Side-chain edits in a nanobody against a bacterial ABM domain-containing protein

The target is an ABM domain-containing protein from bacteria: MGRPLSFTVRRHPTRCARLEVNVISRQWRGLARPDQAQNYVKHLRTETFPALRTLPGFVSASILSRRLGNGIEFLIVTQWDSLEAIARFAGADLEAAVVPPESAAMMIEYDRRVRHFEVIE

The starting nanobody, numbered sequentially along its chain, is: EVQVVESGGGLVQPGGSLRLSCAASGFPSSFVIALIAWYRQAPGNQHERVAIISLSGLTAYRDSVKGRFTISRDNAKNTGYLQMNSLKSEDTAVYYCATYLRPRGKPGPLYDYWGQGTQVTVSS

Modelled complex:
Amino acid sequence: MGRPLSFTVRRHPTRCARLEVNVISRQWRGLARPDQAQNYVKHLRTETFPALRTLPGFVSASILSRRLGNGIEFLIVTQWDSLEAIARFAGADLEAAVVPPESAAMMIEYDRRVRHFEVIE
Amino acid sequence: EVQVVESGGGLVQPGGSLRLSCAASGFPSSFVIALIAWYRQAPGNQHERVAIISLSGLTAYRDSVKGRFTISRDNAKNTGYLQMNSLKSEDTAVYYCATYLRPRGKPGPLYDYWGQGTQVTVSS
């Protein structure tokens, strides 16, 4: 619930089933140093994903990887029930990547922008 | 004082069109409107989200309005729009604009501000 600045009366929408609104997939890509790839996965499993699971509207996360050149390419896929849920996590610019300094230090390179997709099925 | 003002509602025949506007004002320049959303409520029903648009232009729609409704925003004017085409009787409702404000830059709380609503009536 936000802080009221100017309204004398606020109406909060009642939560209801929104079966006609699709899940949003948020996808981030990073290329990890090979000697840091296992540390990165551990960081995700022990710190990042547990924190995400506490956020209202977070649905799930997946870690995808492949060897690419001299590194391990990760595609981190998170699923969210709304853009509002993503905004509470990512801030006003939803396409800005949220990359903790610890994770950034493990990367050869990584995307500073993310992509969002509507999940069709 | 934050103000959110809807306009553009009215009476229209089935198959017709309306364009709703949502203007937000009265907040410090240190804040930005992260999201603009349109909700609607028919008598006896709960609010339902119709469409939502982010600052960068990402959108999501209720399935029953996809292809007929288009949400847009003009960030310079702090104004959102809902273009409603091919209107049906089931679209009859009070339409509310919700704006979600937050400080620029660092993560922080997301504050929602609502207008008083504009009536849309679709009848033959």
């Amino acid at each position: 619930m936000g802080r009221p600045l100017s309204f004398t009366v606020r109406r909060h929408p009642t939560r209801c089933a929104r079966l006609e609104v699709n899940v949003i997939s948020r996808q981030w890509r990073g290329l990890a140093r090979p000697d840091q790839a296992q540390n990165y996965v551990k960081h995700l499993r022990t710190e990042t994903f547990p924190a995400l699971r506490t956020l209202p509207g977070f649905v799930s996360a997946s870690i995808l990887s492949r060897r690419l050149g001299n590194g391990i390419e990760f595609l981190i896929v998170t699923q969210w029930d709304s853009l509002e849920a993503i905004a509470r996590f990512a801030g006003a610019d939803l396409e800005a990547a949220v990359v903790p300094p610890e994770s950034a230090a493990m990367m050869i390179e990584y995307d500073r922008r993310v992509r969002h997709f509507e999940v069709i099925e | 004082e934050v103000q959110v003002v809807e306009s553009g509602g009215g009476l229209v025949q089935p198959g017709g069109s309306l364009r709703l506007s949502c203007a937000a004002s009265g907040f410090p320049s240190s804040f930005v409107i992260a999201l603009i959303a349109w909700y609607r409520q028919a008598p006896g029903n709960q609010h339902e989200r119709v469409a939502i648009i982010s600052l960068s232009g990402l959108t999501a729609y209720r399935d029953s309005v996809k292809g007929r409704f288009t949400i847009s925003r003009d960030n310079a004017k702090n104004t959102g729009y809902l273009q409603m085409n091919s209107l049906k009787s089931e679209d009859t409702a009070v339409y509310y604009c919700a704006t979600y404000l937050r400080p620029r830059g660092k993560p922080g709380p997301l504050y929602d501000y609502w207008g008083q609503g504009t009536q849309v009536t679709v009848s033959s």

All structures and binding effects described here are computed rather than measured.

1. The edit L35D, in the nanobody's CDR1, is predicted to diminish binding greatly. Leu35 originally rests against the target's helical residues Leu83, Glu84 and Ala87, whereas the variant cannot be placed reliably. Aspartate probably suits this site poorly because it removes nonpolar surface and brings a negative charge near Glu84.

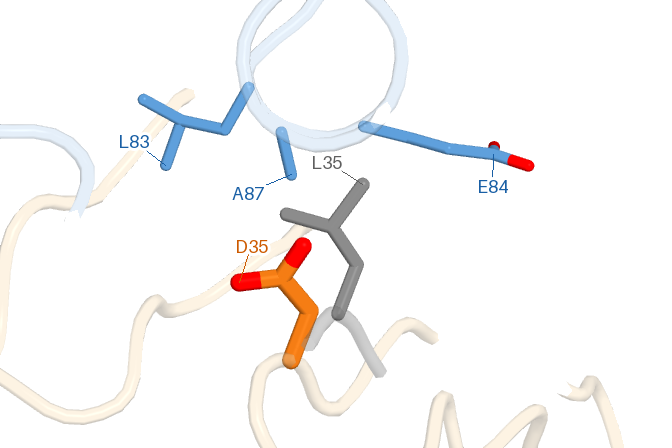
L35D beside target Leu83, Glu84 and Ala87, with the old side chain gray, the new one orange and target residues blue. Here and below, any dashes link polar atoms that lie close in one sampled model; some don't hold up in repeat predictions, and the text doesn't count them.

2. With L35V, the nanobody is predicted to bind far more weakly than the starting design, and its position is uncertain. Valine is hydrophobic but shorter than leucine and branched nearer the backbone, so it may fail to reach the target helix.

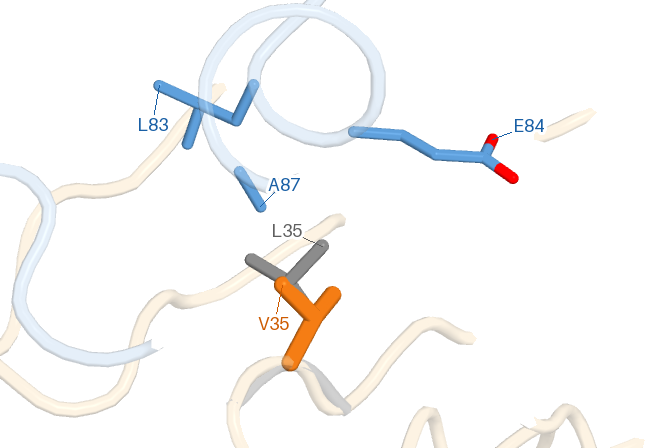
L35V laid onto the earlier pose, with target Leu83, Glu84 and Ala87.

3. L35K makes the modelled interaction much weaker. Lysine could in principle pair with target Glu84, but no dependable arrangement emerges. The cost of holding a charge beside target Leu83 and Ala87 plausibly outweighs that attraction.

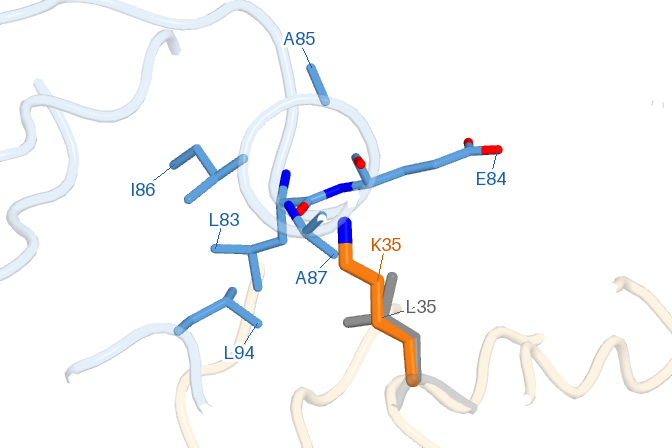
L35K laid onto the earlier pose, with target Leu83 through Ala87 and Leu94.

4. L35N+S54V is predicted to diminish binding sharply. It puts a polar amide where leucine met the target helix, and valine where CDR2 Ser54 touched target Leu94. The geometry is unresolved and the effects cannot be separated, although the single edits at position 35 suggest that losing leucine could suffice.

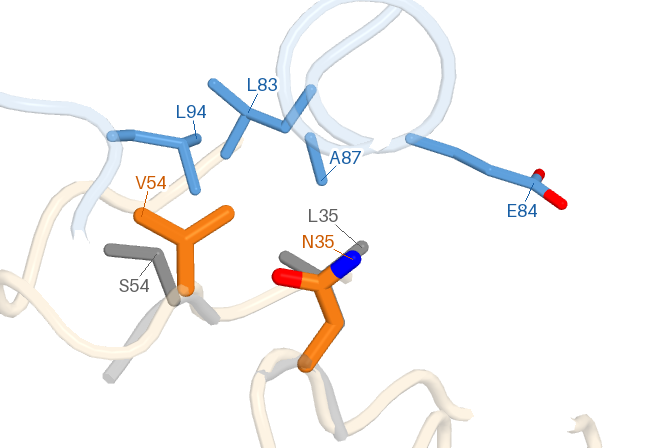
L35N+S54V laid onto the earlier pose, with target Leu83, Glu84, Ala87 and Leu94.

5. The CDR3 pair Y100Q+Y111I gives a design predicted to bind much more weakly. Beforehand, Tyr100 lies against target Glu84 and Tyr111 against target Arg3. Their rings may offer broad surfaces that the replacements lack, but the new contacts are uncertain and neither edit is tested alone.

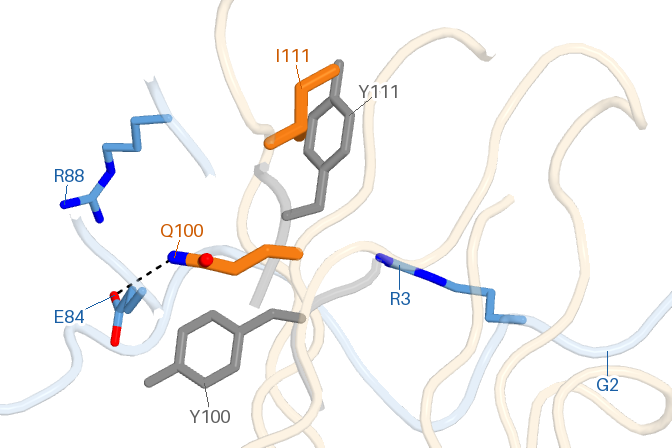
Y100Q+Y111I with target Gly2, Arg3, Glu84 and Arg88.

6. Under V32T+D112Y, the modelled interaction gets weaker. Val32 in CDR1 only grazes target Ala92, as Asp112 in CDR3 does target Arg10. These marginal contacts do not explain the loss, and the variant has no trustworthy placement.

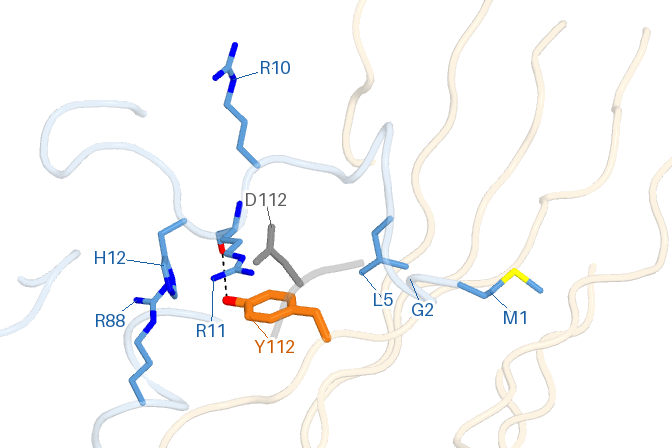
D112Y with nearby target residues, including Arg10, Arg11, His12 and Arg88.

7. I52R+L110Y is predicted to diminish binding severely. In the starting design, CDR2 Ile52 meets target Leu83 and CDR3 Leu110 meets target Arg88. A charge beside Leu83 or a bulkier ring beside Arg88 could be responsible, but the complex is too uncertain to tell.

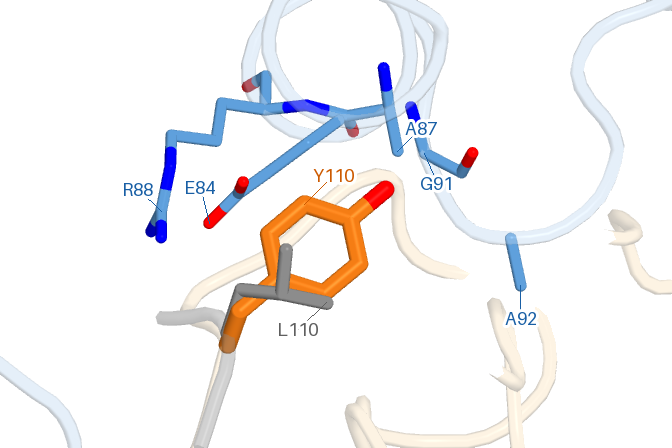
L110Y laid onto the earlier pose, with target Glu84, Ala87, Arg88, Gly91 and Ala92.

8. A nanobody carrying S54D is predicted to bind far more weakly, with no clear orientation on the target. The small, neutral Ser54 sits against Leu94 in a target loop, where a carboxylate would probably shed water without finding a compensating partner.

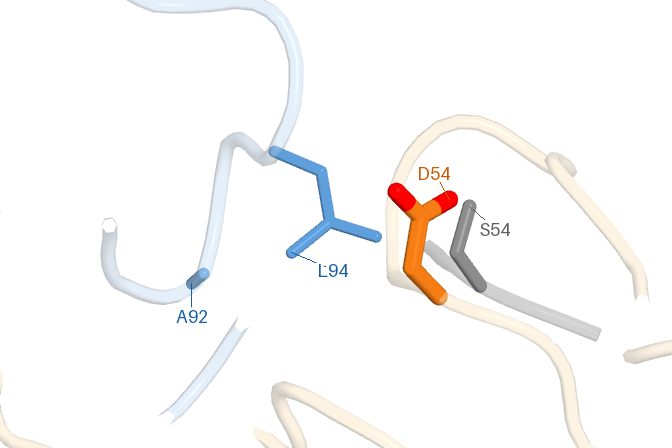
S54D with target Ala92 and Leu94.

9. With L35F+Y61A, the modelled interaction becomes much weaker and its geometry unreliable. Phenylalanine may be too bulky for leucine's place on the target helix. CDR2 Tyr61 only brushes target Glu20 and Val21, though a cost from removing its ring cannot be excluded.

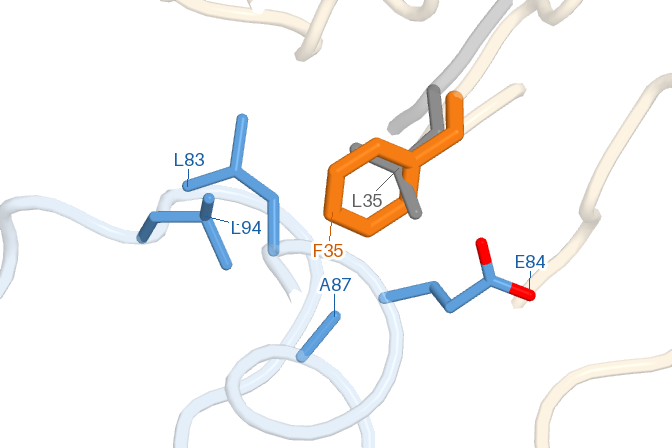
L35F with target Leu83, Glu84, Ala87 and Leu94.

10. Y61I leaves predicted binding about the same and is not retained. The nanobody shifts, and Ile61 makes no consistent contact in place of tyrosine's faint ones with target Glu20 and Val21. The ring therefore seems to contribute little to the interface.

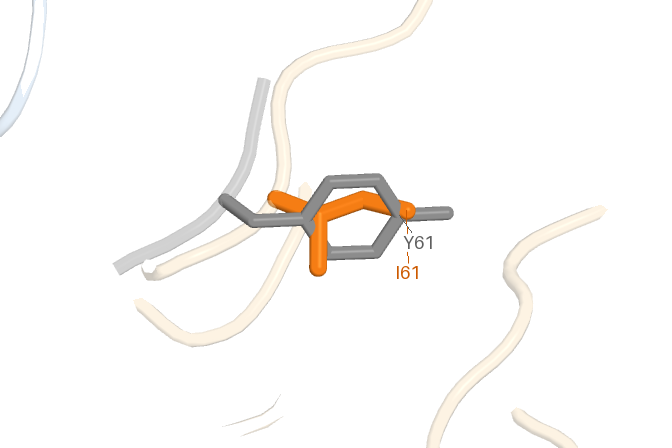
Y61I, with no target residue close enough to be drawn.

11. S54F+Y111Q is predicted to diminish binding greatly, so the starting nanobody remains the best design so far. No reliable complex shows the new contacts. Phenylalanine may crowd target Leu94, while glutamine gives up the ring that met target Arg3, and either could matter.

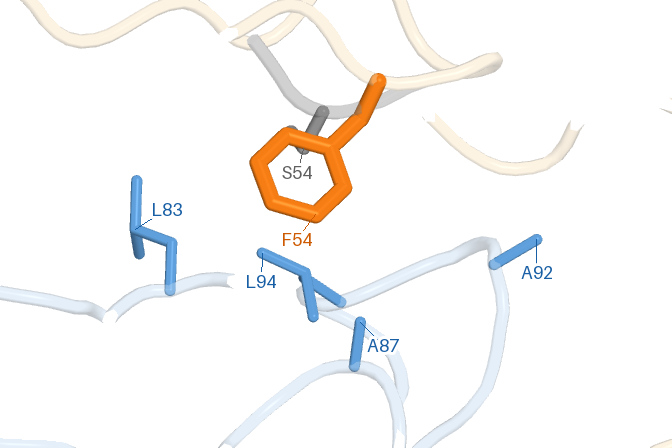
S54F with target Leu83, Ala87, Ala92 and Leu94.

12. A60L, in CDR2, is predicted to boost binding greatly and is carried forward. Ala60 scarcely reaches target Leu83, whereas Leu60 fits against Ile24, Leu83 and Glu118, apparently filling a partly hydrophobic space. The nanobody also shifts, bringing its Val32, His47 and Leu55 against target Ala92, His12 and Asp93 respectively, while its Leu35 leaves target Ala87. Some of the gain may come from this repositioning.

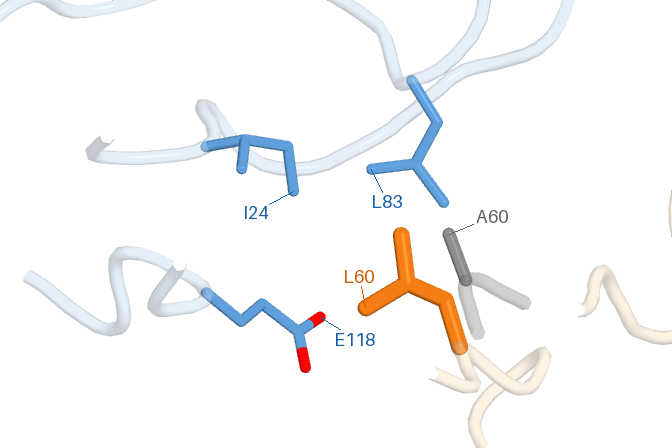
A60L with target Ile24, Leu83 and Glu118.

13. Applied to the A60L design, L60I+P109A weakens the modelled interaction and is dropped. Ile60 keeps the same target partners, and CDR3 position 109 has no persistent contact before or after. Elsewhere, nanobody Ser54 and Lys106 part from target Leu94 and Ala90, and nanobody Arg102 loses its hydrogen bond to the backbone of target Arg88. The binder's Glu48 also approaches the like-charged target Glu20. Altered branching or a looser CDR3 could underlie these changes.

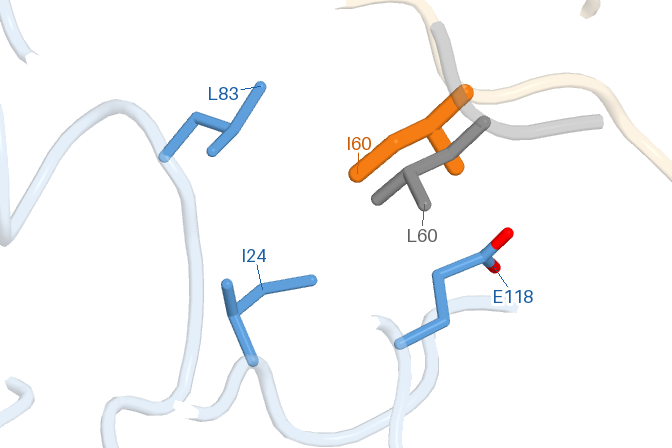
L60I with target Ile24, Leu83 and Glu118.

14. With R104K in CDR3, the nanobody is predicted to bind more weakly than the best design so far, so arginine stays. Neither residue steadily touches the target, yet nanobody Tyr111 leaves target Arg3 and nanobody Asp112 loses a backbone hydrogen bond to target Arg11. The effect is presumably indirect, perhaps through loop shape.

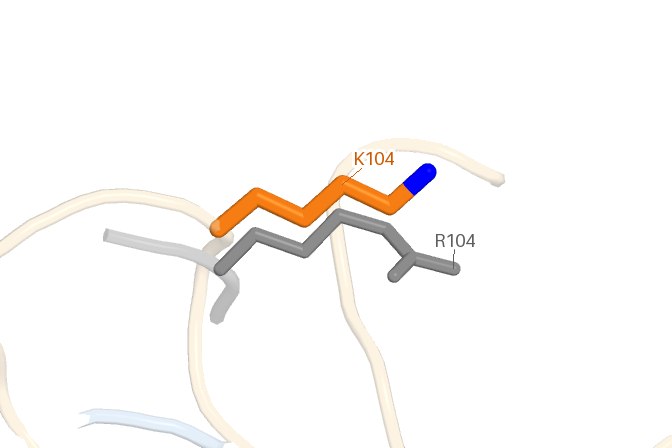
R104K, with no target residue near enough to be shown.

15. The CDR2 edit L58T is predicted to diminish binding and is set aside. Leu58 lies against target Leu83 and His116, whereas Thr58 hydrogen-bonds to target Glu95. Nanobody Tyr96, Tyr111 and Asp112 also lose contacts with target His12, Arg3 and Arg11. The new polar bond appears not to repay the lost packing.

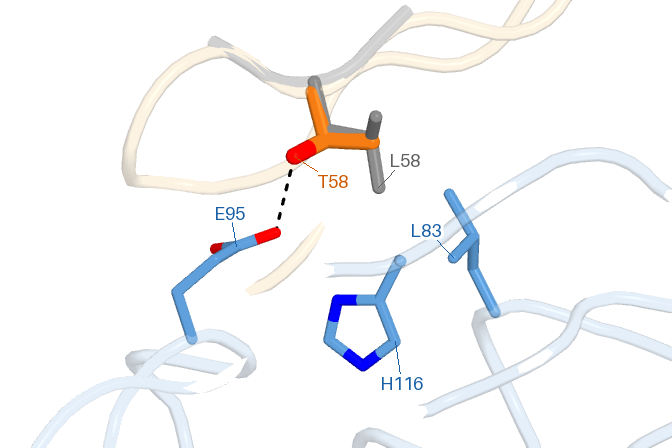
L58T with target Leu83, Glu95 and His116.

16. R102Q+P107V, both in CDR3, yields a design predicted to bind more tightly, and both edits are kept. Arg102 hydrogen-bonds to the target backbone at Ala87 and Arg88 and touches Gly91 and Ala92. The shorter Gln102 bonds to the backbone at Ala87 and Ala92, still touching Gly91. Where Pro107 only skims target Arg88 and Phe89, Val107 settles against Phe89 and Ala90. A closer fit here may outweigh the contacts that nanobody Val32, Leu35 and Leu55 lose with target Ala92, Leu94 and Asp93, though neither edit can be credited alone.

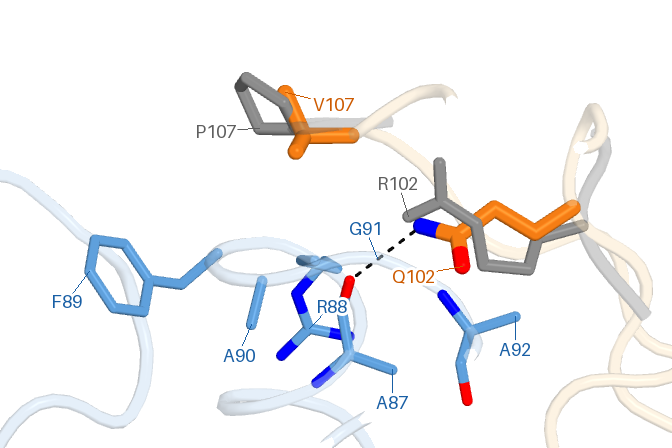
R102Q+P107V with target Ala87, Arg88, Phe89, Ala90, Gly91 and Ala92.

The best design overall carries A60L+R102Q+P107V and is predicted to bind far more tightly than the start, with a confidently modelled interface: EVQVVESGGGLVQPGGSLRLSCAASGFPSSFVIALIAWYRQAPGNQHERVAIISLSGLTLYRDSVKGRFTISRDNAKNTGYLQMNSLKSEDTAVYYCATYLQPRGKVGPLYDYWGQGTQVTVSS

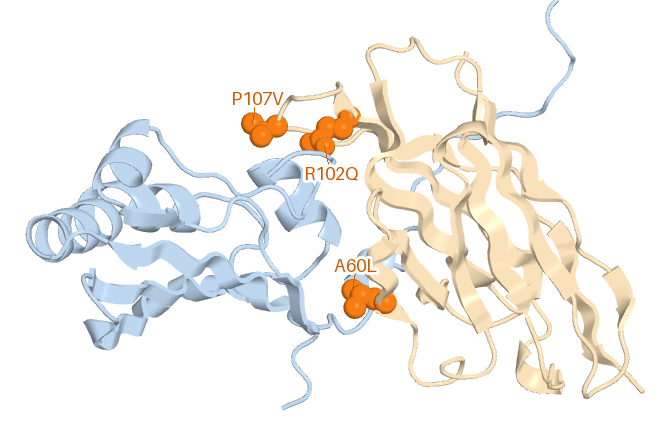
The final complex, with the target pale blue, the nanobody pale orange and side chains that differ from the start as orange spheres.

Against this target, the predictions favor a hydrophobic cluster around its Leu83, supplied by nanobody leucines at positions 35, 58 and 60. Leucine at 60 gives the only large gain, and shape seems to matter alongside hydrophobicity, since even valine fares badly at 35. Nearby, the nanobody's framework residues Arg49 and Lys66 form salt bridges with target Glu84 and Glu118, although no edit tests them.

Along the target stretch from Glu84 to Leu94, the predictions favor a backbone hydrogen-bond donor, Gln102, together with a compact nonpolar residue, Val107. They also favor retaining the nanobody's small Ser54 and, on the weaker evidence of paired edits, its Ile52, Tyr100 and Leu110. They argue against charge at position 35, aspartate at 54 and a short polar residue at 58. Even conservative CDR3 edits away from the interface, such as R104K, can diminish predicted binding.